Designing a minibinder against a PadR transcription regulator

A helical tyrosine, followed directly by a proline, marks the binding site on the target, Transcription regulator PadR N-terminal domain-containing protein. Every structure and binding outcome described here is computed, not measured.

Target sequence: MDTTQMLKGLLEGCILKIIQKKTVYGYEMITLLSTYGLNMVSEGSIYPILLKLQKQQLILGEMRPSSEGPKRKYYTLTPSGEAYLQQFEKQWTVISTGVNNIIEKENEG

Starting minibinder, 72 residues: GIIEEVAEKAEKAKSEADLLDYLEQVFEEHPDELVEESGPGSDDEDEILEILAKMFEDLKKIAFREWRKYKQ

Computed backbone of the complex, before any changes:
Amino acid sequence: MDTTQMLKGLLEGCILKIIQKKTVYGYEMITLLSTYGLNMVSEGSIYPILLKLQKQQLILGEMRPSSEGPKRKYYTLTPSGEAYLQQFEKQWTVISTGVNNIIEKENEG
Amino acid sequence: GIIEEVAEKAEKAKSEADLLDYLEQVFEEHPDELVEESGPGSDDEDEILEILAKMFEDLKKIAFREWRKYKQ
Repeated sequence: MDTTQMLKGLLEGCILKIIQKKTVYGYEMITLLSTYGLNMVSEGSIYPILLKLQKQQLILGEMRPSSEGPKRKYYTLTPSGEAYLQQFEKQWTVISTGVNNIIEKENEG
Repeated sequence: GIIEEVAEKAEKAKSEADLLDYLEQVFEEHPDELVEESGPGSDDEDEILEILAKMFEDLKKIAFREWRKYKQ
């Protein structure tokens, strides 16, 4: 199993969390994922997911002017997106705690 | 269509970030072409995302190739 397979289903939650923290545009999202250590994620993966999240009305895209170059599409969470993210965080907390306990927990005598 | 629009946008891009922003807009504005290339009747959301990812990477290659012509 490679890292990409392990990341499937988690990436949407990661993207939503980043958007909750800061209104971002697509290229900025890629940069931020890299700073969190997820630099294996390509533009080809991120932009289709952003489209999916918009179609599901979990995020809103808004065109904003740039000083030079194209207008950029900035993303914010909708109320549905906030709810989805809360469920993701709850589920990830349960799963990550259990996995980490199995990996790191020592036997006690 | 989509390739011609990519070439037009590449001429105007001033940076990699601009080019990727243009590509995102083109990608979103041509849903019928994206549906046709993803194939008829695919119901698997993961499979559809993989097809769209490959299409985006192909468009990116075309866009950067065209962009380099104008940046020397």

That tyrosine is target Y47, and both helix 2 and helix 4 of the binder touch it. Helix 2 also reaches target Y27 and the stretch from P70 to Y75, while helix 4 lies along the target helix bearing E43, G44 and P48. Mutations always refer to the binder, and each variant is built from and compared with the working design, the best one so far.

1. The E28R and F56L variant is predicted to bind about as well as the starting design: true or false? False; it binds worse in the model. Binder E28, on helix 2, originally forms a salt bridge with target K73, and F56, on helix 4, rests against target G44 and Y47. The variant has no reliable placement on the target. Repulsion between arginine and lysine or loss of the aromatic ring could be responsible, and neither mutation is kept.

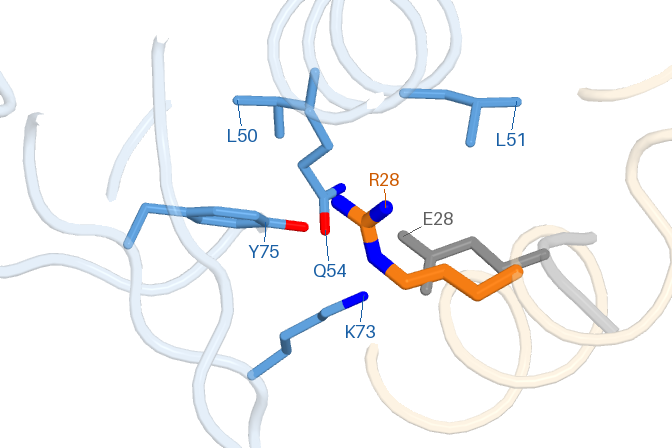
E28R is laid onto the earlier pose near target Q54, K73 and Y75, with the old side chain gray, the new one orange and target residues blue. These views use one predicted model apiece and draw its polar contacts as dashes; the text follows the consensus of the predictions, so the two can differ.

2. Is predicted binding preserved with E28I and K60M? No, it is reduced. Both mutations replace a charged side chain with a hydrophobic one, giving up salt bridges to target K73 and E43, respectively. The bound arrangement is uncertain, and the cost cannot be assigned to either change. The starting design stays.

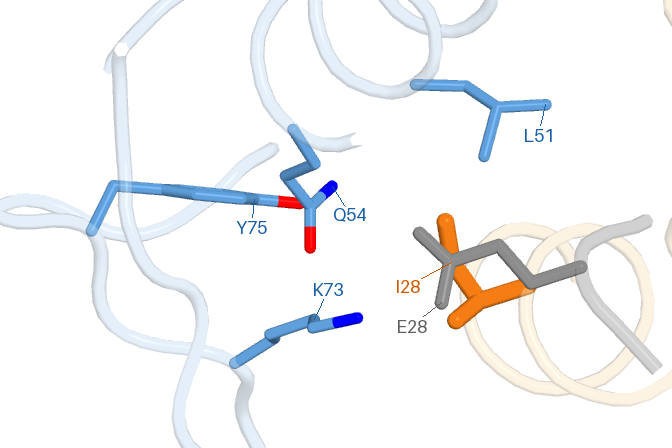
E28I is shown with target L51, Q54, K73 and Y75.

3. Briefly, what do D18S and L49V do to modelled binding? They impair it. Binder D18, on helix 2, pairs with target R72, and L49, on helix 4, leans on target P48 and K52. Serine lacks the charge and valine has less reach, but without a trustworthy pose neither explanation can be checked. The pair is dropped.

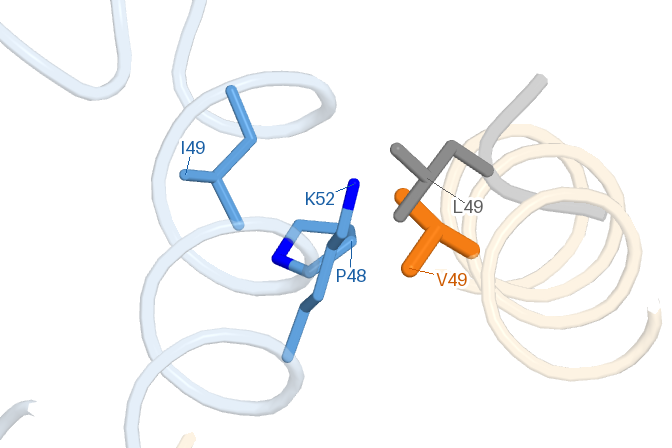
L49V appears beside target P48, I49 and K52.

4. Does L49K strengthen or weaken the computed complex? It weakens it. Lysine brings a positive charge to where leucine touches target P48 and K52. Repulsion from K52 is a plausible cause, although the new contacts cannot be read with confidence. Leucine remains.

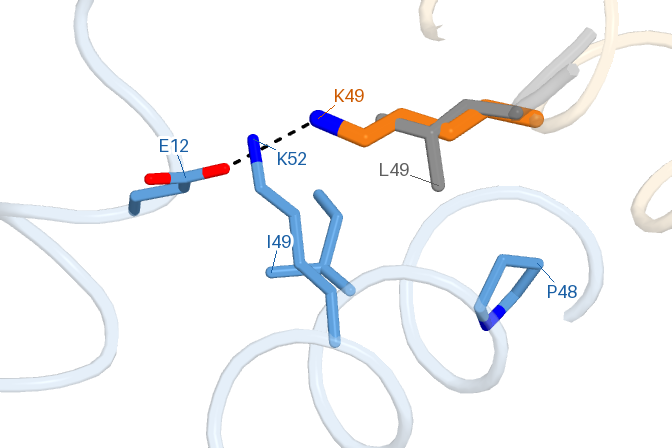
L49K is drawn with target E12, P48, I49 and K52.

5. Are D18F and E24F together enhancing, neutral or detrimental for predicted affinity? Neutral. Binder F18 trades the salt bridge with target R72 for contact with E68 and G69. Binder F24, also on helix 2, loses a hydrogen bond to target Y75 but keeps Y47 and adds G26 and I30. New packing may roughly repay the lost polar contacts. The working design is unchanged.

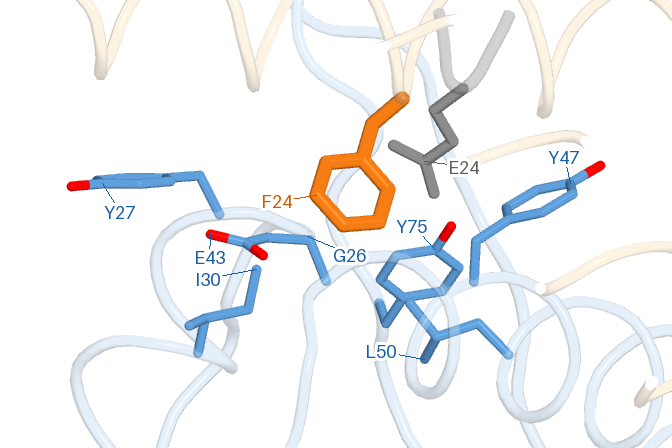
E24F is shown among target G26, I30, Y47 and Y75.

6. Is it true that a variant with A53H and F56Y binds about as well as the working design? No; it is predicted to bind worse. On helix 4, binder A53 only grazes target G44 and P48, while F56 lies against target E43, G44 and Y47. Both replacements are larger and more polar and may crowd the target helix, though no dependable pose confirms this. Both are discarded.

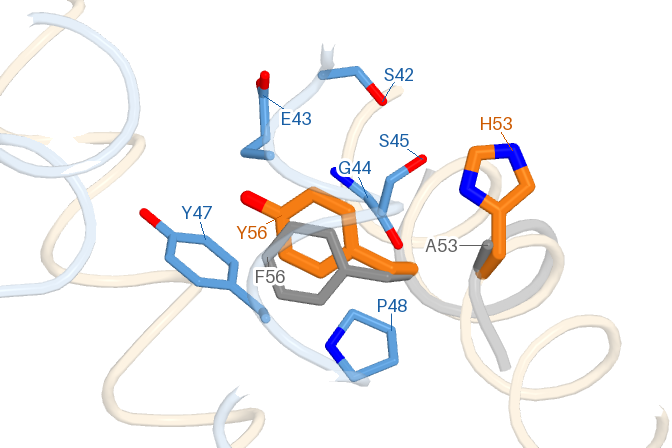
F56Y and A53H appear with target E43, G44, Y47 and P48.

7. Does predicted binding survive L20F and K60W? It survives and improves. On helix 2, binder F20 keeps leucine's contacts with target Y27 and E43 and extends to G26 and Y47. On helix 4, W60 exchanges a salt bridge with target E43 for packing against E43 and G44. Glycines leave backbone exposed, which broad rings may cover well. Both mutations enter the working design, and the credit belongs to the pair.

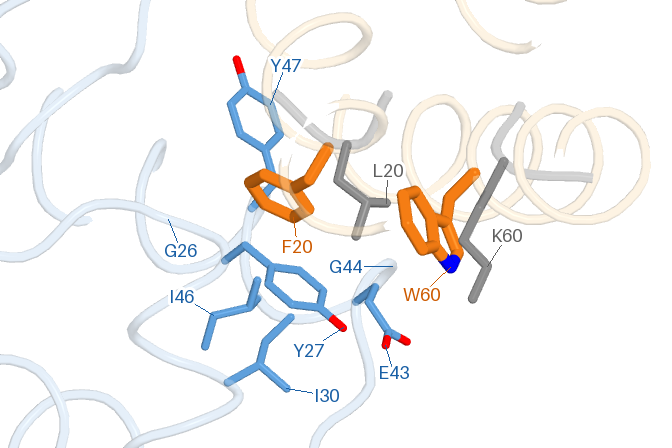
L20F and K60W are drawn with target G26, Y27, E43, G44 and Y47.

8. In short, how do Y22N and E28Q affect computed binding? They have essentially no effect. Binder N22 only brushes target P70, which tyrosine packs against. Binder Q28 replaces the salt bridge to target K73 with a hydrogen bond and touches M63, suggesting that a neutral polar group can stand in for the acid. Neither mutation is carried forward.

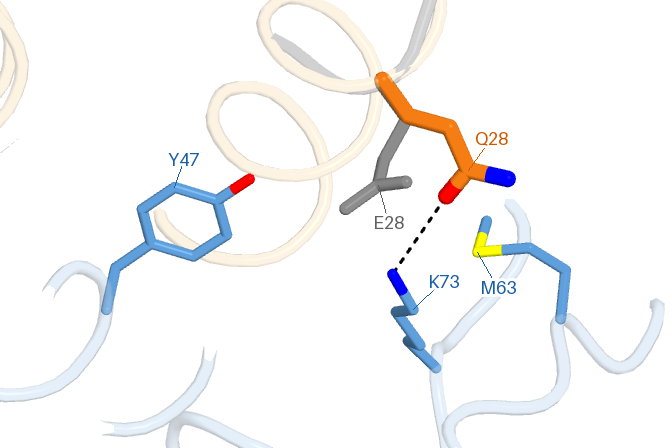
E28Q is shown near target Y47, M63 and K73.

9. Do K14R and D21Y make the modelled complex stronger or weaker? Weaker. Binder position 14 sits in a loop and has little contact with the target as either residue. On helix 2, Y21 spreads over target M63 and P70 through R72 but forfeits aspartate's salt bridge with R72. The wider contact may not make up for the fit of a short acid, although the two mutations are not separated. Both are rejected.

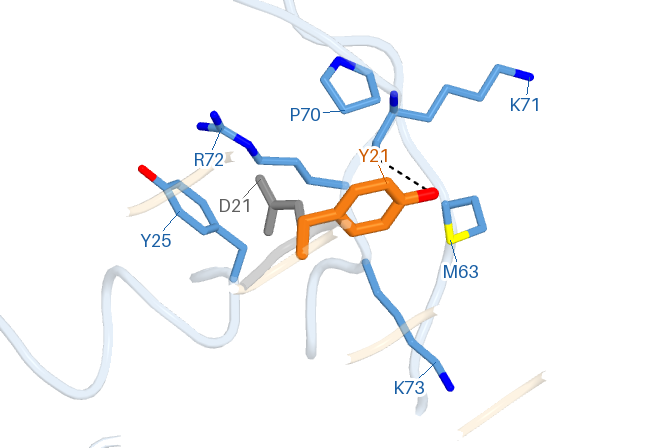
D21Y appears with target M63, P70, K71 and R72.

10. How would you classify F56D for predicted affinity: enhancing, neutral or detrimental? Detrimental. The binder's phenylalanine covers target G44 and Y47, whereas aspartate makes no lasting contact. Binder W60 picks up target Y47, but F20 loses it. This single mutation suggests that the patch needs a substantial nonpolar partner, and F56 stays.

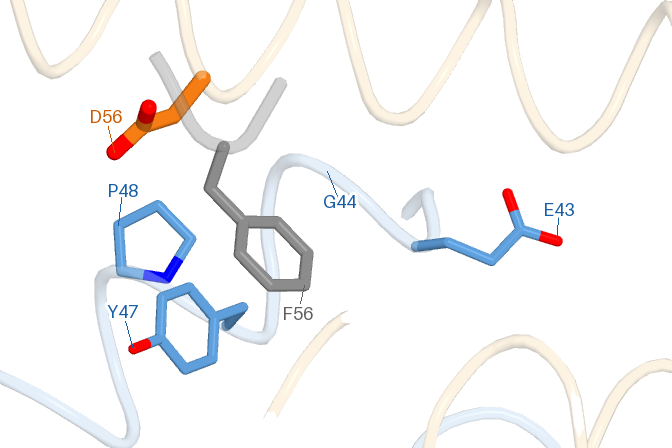
F56D is drawn beside target E43, G44, Y47 and P48.

11. True or false: E28L and L49D leave predicted binding about the same? False; it becomes far worse. Leucine cannot keep binder E28's salt bridge with target K73, and aspartate puts a charge where binder L49 packs against target L51 and K52. Either mismatch could matter, but the variant cannot be positioned reliably enough to tell. The working design stands.

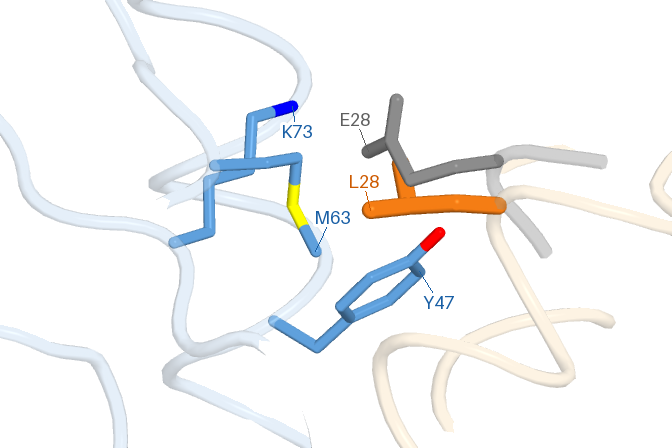
E28L is shown with target Y47, M63 and K73.

12. Is modelled binding maintained with D18L and W60N? No, it falls. Binder L18 loses the salt bridge to target R72 and merely skims the nearby loop. Binder N60 still touches target E43 and G44 and even hydrogen bonds to the G44 backbone. That bond apparently cannot offset losing a charge pair and a large ring together, so D18 and W60 remain.

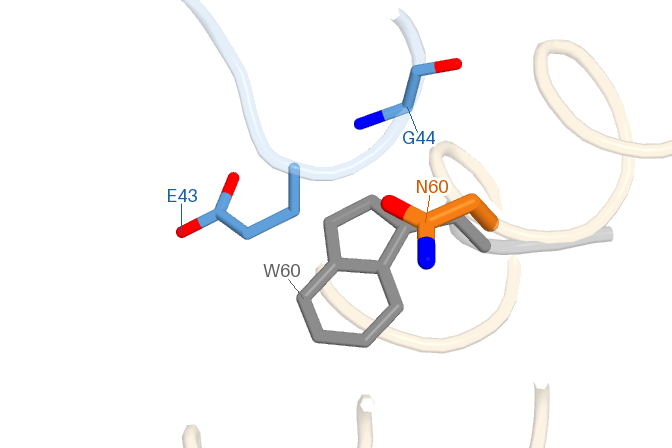
W60N appears next to target E43 and G44.

13. Put simply, what does E24L do to predicted binding? It improves it. Leucine keeps glutamate's packing against target Y47 and K73 while giving up the hydrogen bond to Y75. Nearby, binder D21 gains contact with target Y25 and a hydrogen bond to the backbone of target Y27. Stripping water from a charged group is costly, so leucine may fill this space more cheaply. E24L joins the working design.

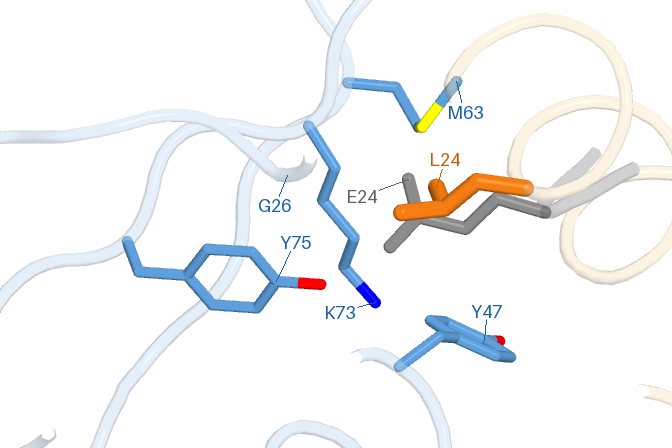
E24L is drawn among target Y47, M63, K73 and Y75.

14. Do P40V and A53G strengthen or weaken the predicted complex? They strengthen it. Binder position 40 lies in a loop with no persistent target contact before or after, and G53 touches target P48 less than alanine does. The contacts do not explain this gain. Both mutations are carried forward.

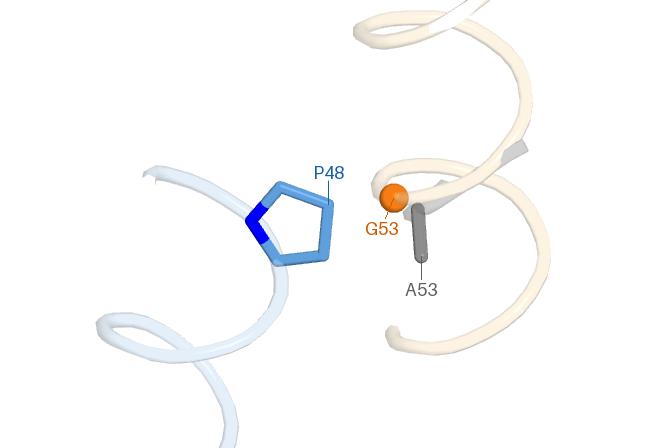
A53G is shown beside target P48.

15. Is D21E enhancing, neutral or detrimental for computed affinity? Detrimental. Glutamate keeps the charge and the hydrogen bond to the target Y27 backbone, yet loses the salt bridge with R72. Binder L24 also loses target K73, and binder E28 its hydrogen bond to target Y47. One extra methylene seems enough to upset the geometry, so aspartate stays.

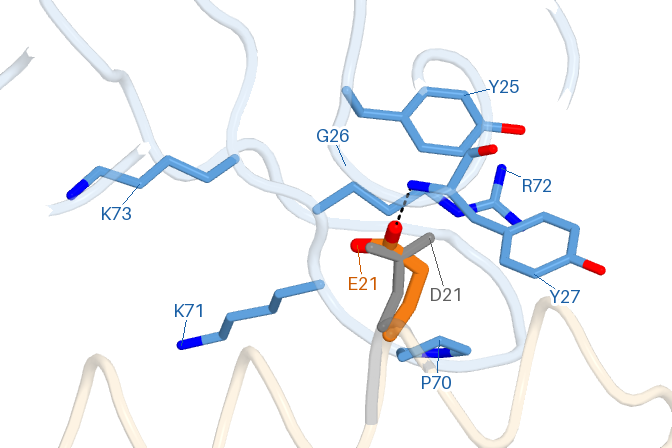
D21E appears with target Y25, Y27, P70 and R72.

16. The E16M and F20Y variant is expected to bind about as well as the working design: true or false? True. On helix 2, M16 removes an acid close to target E43 but loses a hydrogen bond to target Y27. Binder Y20 keeps the ring's packing and adds hydrogen bonding to the target backbone at E43 and Y47. Gains and losses may cancel, and neither mutation is adopted.

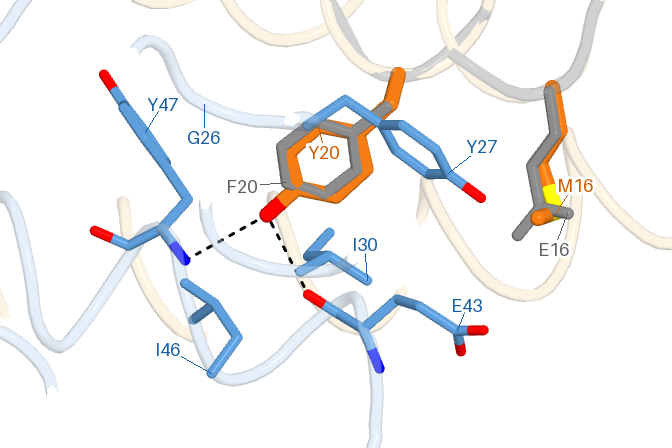
F20Y and E16M are drawn with target G26, Y27, I30, E43 and Y47.

17. Is predicted binding preserved with E16K and L49V? It is preserved and improved. Binder K16 gives up contact with target Y27 but turns the like-charge encounter with target E43 into a salt bridge. Binder V49 touches target L51 and K55, just as leucine does in the working design. The charge reversal is the more visible change, though no variant isolates it. Both are kept, so L49V, dropped alongside D18S in variant 3, is acceptable in this setting.

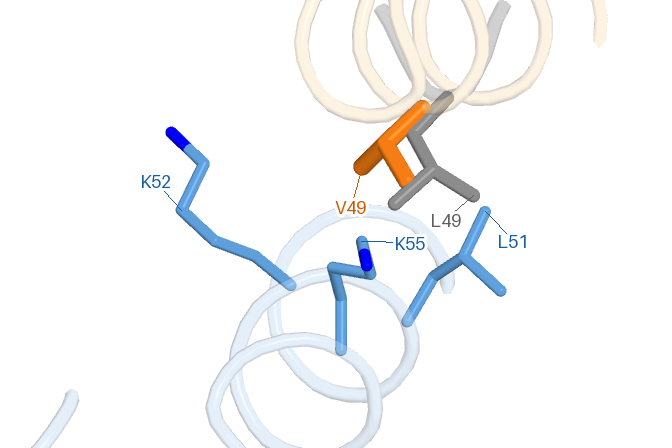
L49V is shown near target L51, K52 and K55.

18. Briefly, how does P31A affect modelled binding? It impairs it severely. Neither proline nor alanine at this position in binder helix 3 holds a contact with the target. Elsewhere, some packing is gained, but binder D21 loses its hydrogen bond to target Y27 and binder E29 its salt bridge with target K71. Proline's restricted backbone may help position the adjoining helix 2. P31 stays.

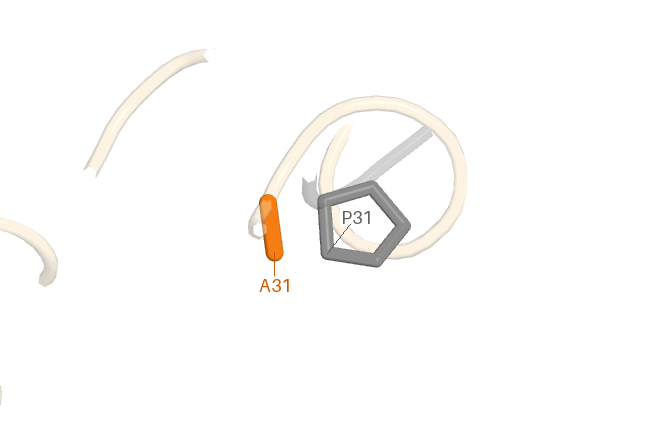
P31A is shown with no target residue close enough to draw.

The best design overall is variant 17, which carries E16K, L20F, E24L, P40V, L49V, A53G and K60W. It is predicted to bind far better than the start, with a confidently modelled interface.

Final sequence: GIIEEVAEKAEKAKSKADLFDYLLQVFEEHPDELVEESGVGSDDEDEIVEILGKMFEDLWKIAFREWRKYKQ

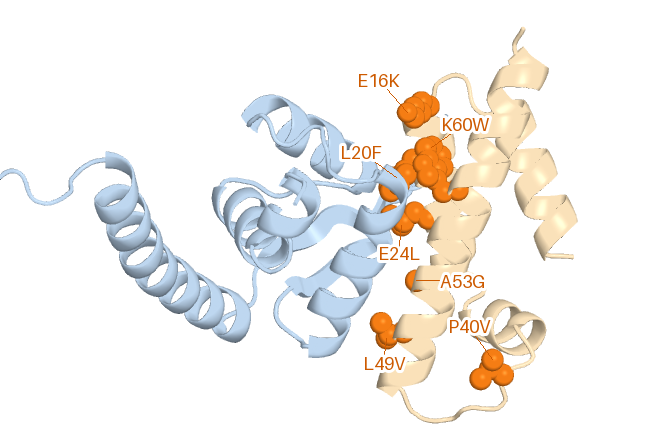
The whole final complex shows the target in pale blue and the binder in pale orange, with side chains that differ from the start as orange spheres.

The predictions favor a binder with a nonpolar center: an aromatic ring at 20 against target G26, Y27 and I30, leucine at 24 and phenylalanines at 27 and 56 around target Y47, and tryptophan at 60 over target E43 and G44. An aliphatic residue at 49 suits target L51 and K55, and a small residue fits at 53, opposite target P48.

Around that center, they favor matched charges: lysine at 16 for target E43, aspartates at 18 and 21 for target R72, and glutamate, or perhaps glutamine, at 28 for target K73. Binder E29 and E45 add salt bridges to target K71 and K55. Many of these preferences come from paired mutations or contacts alone and remain tentative.

Single mutations give the clearest predicted warnings: avoid lengthening binder D21 to glutamate, placing lysine at 49 or aspartate at 56, and exchanging P31 for alanine, even though that proline makes no steady contact with the target.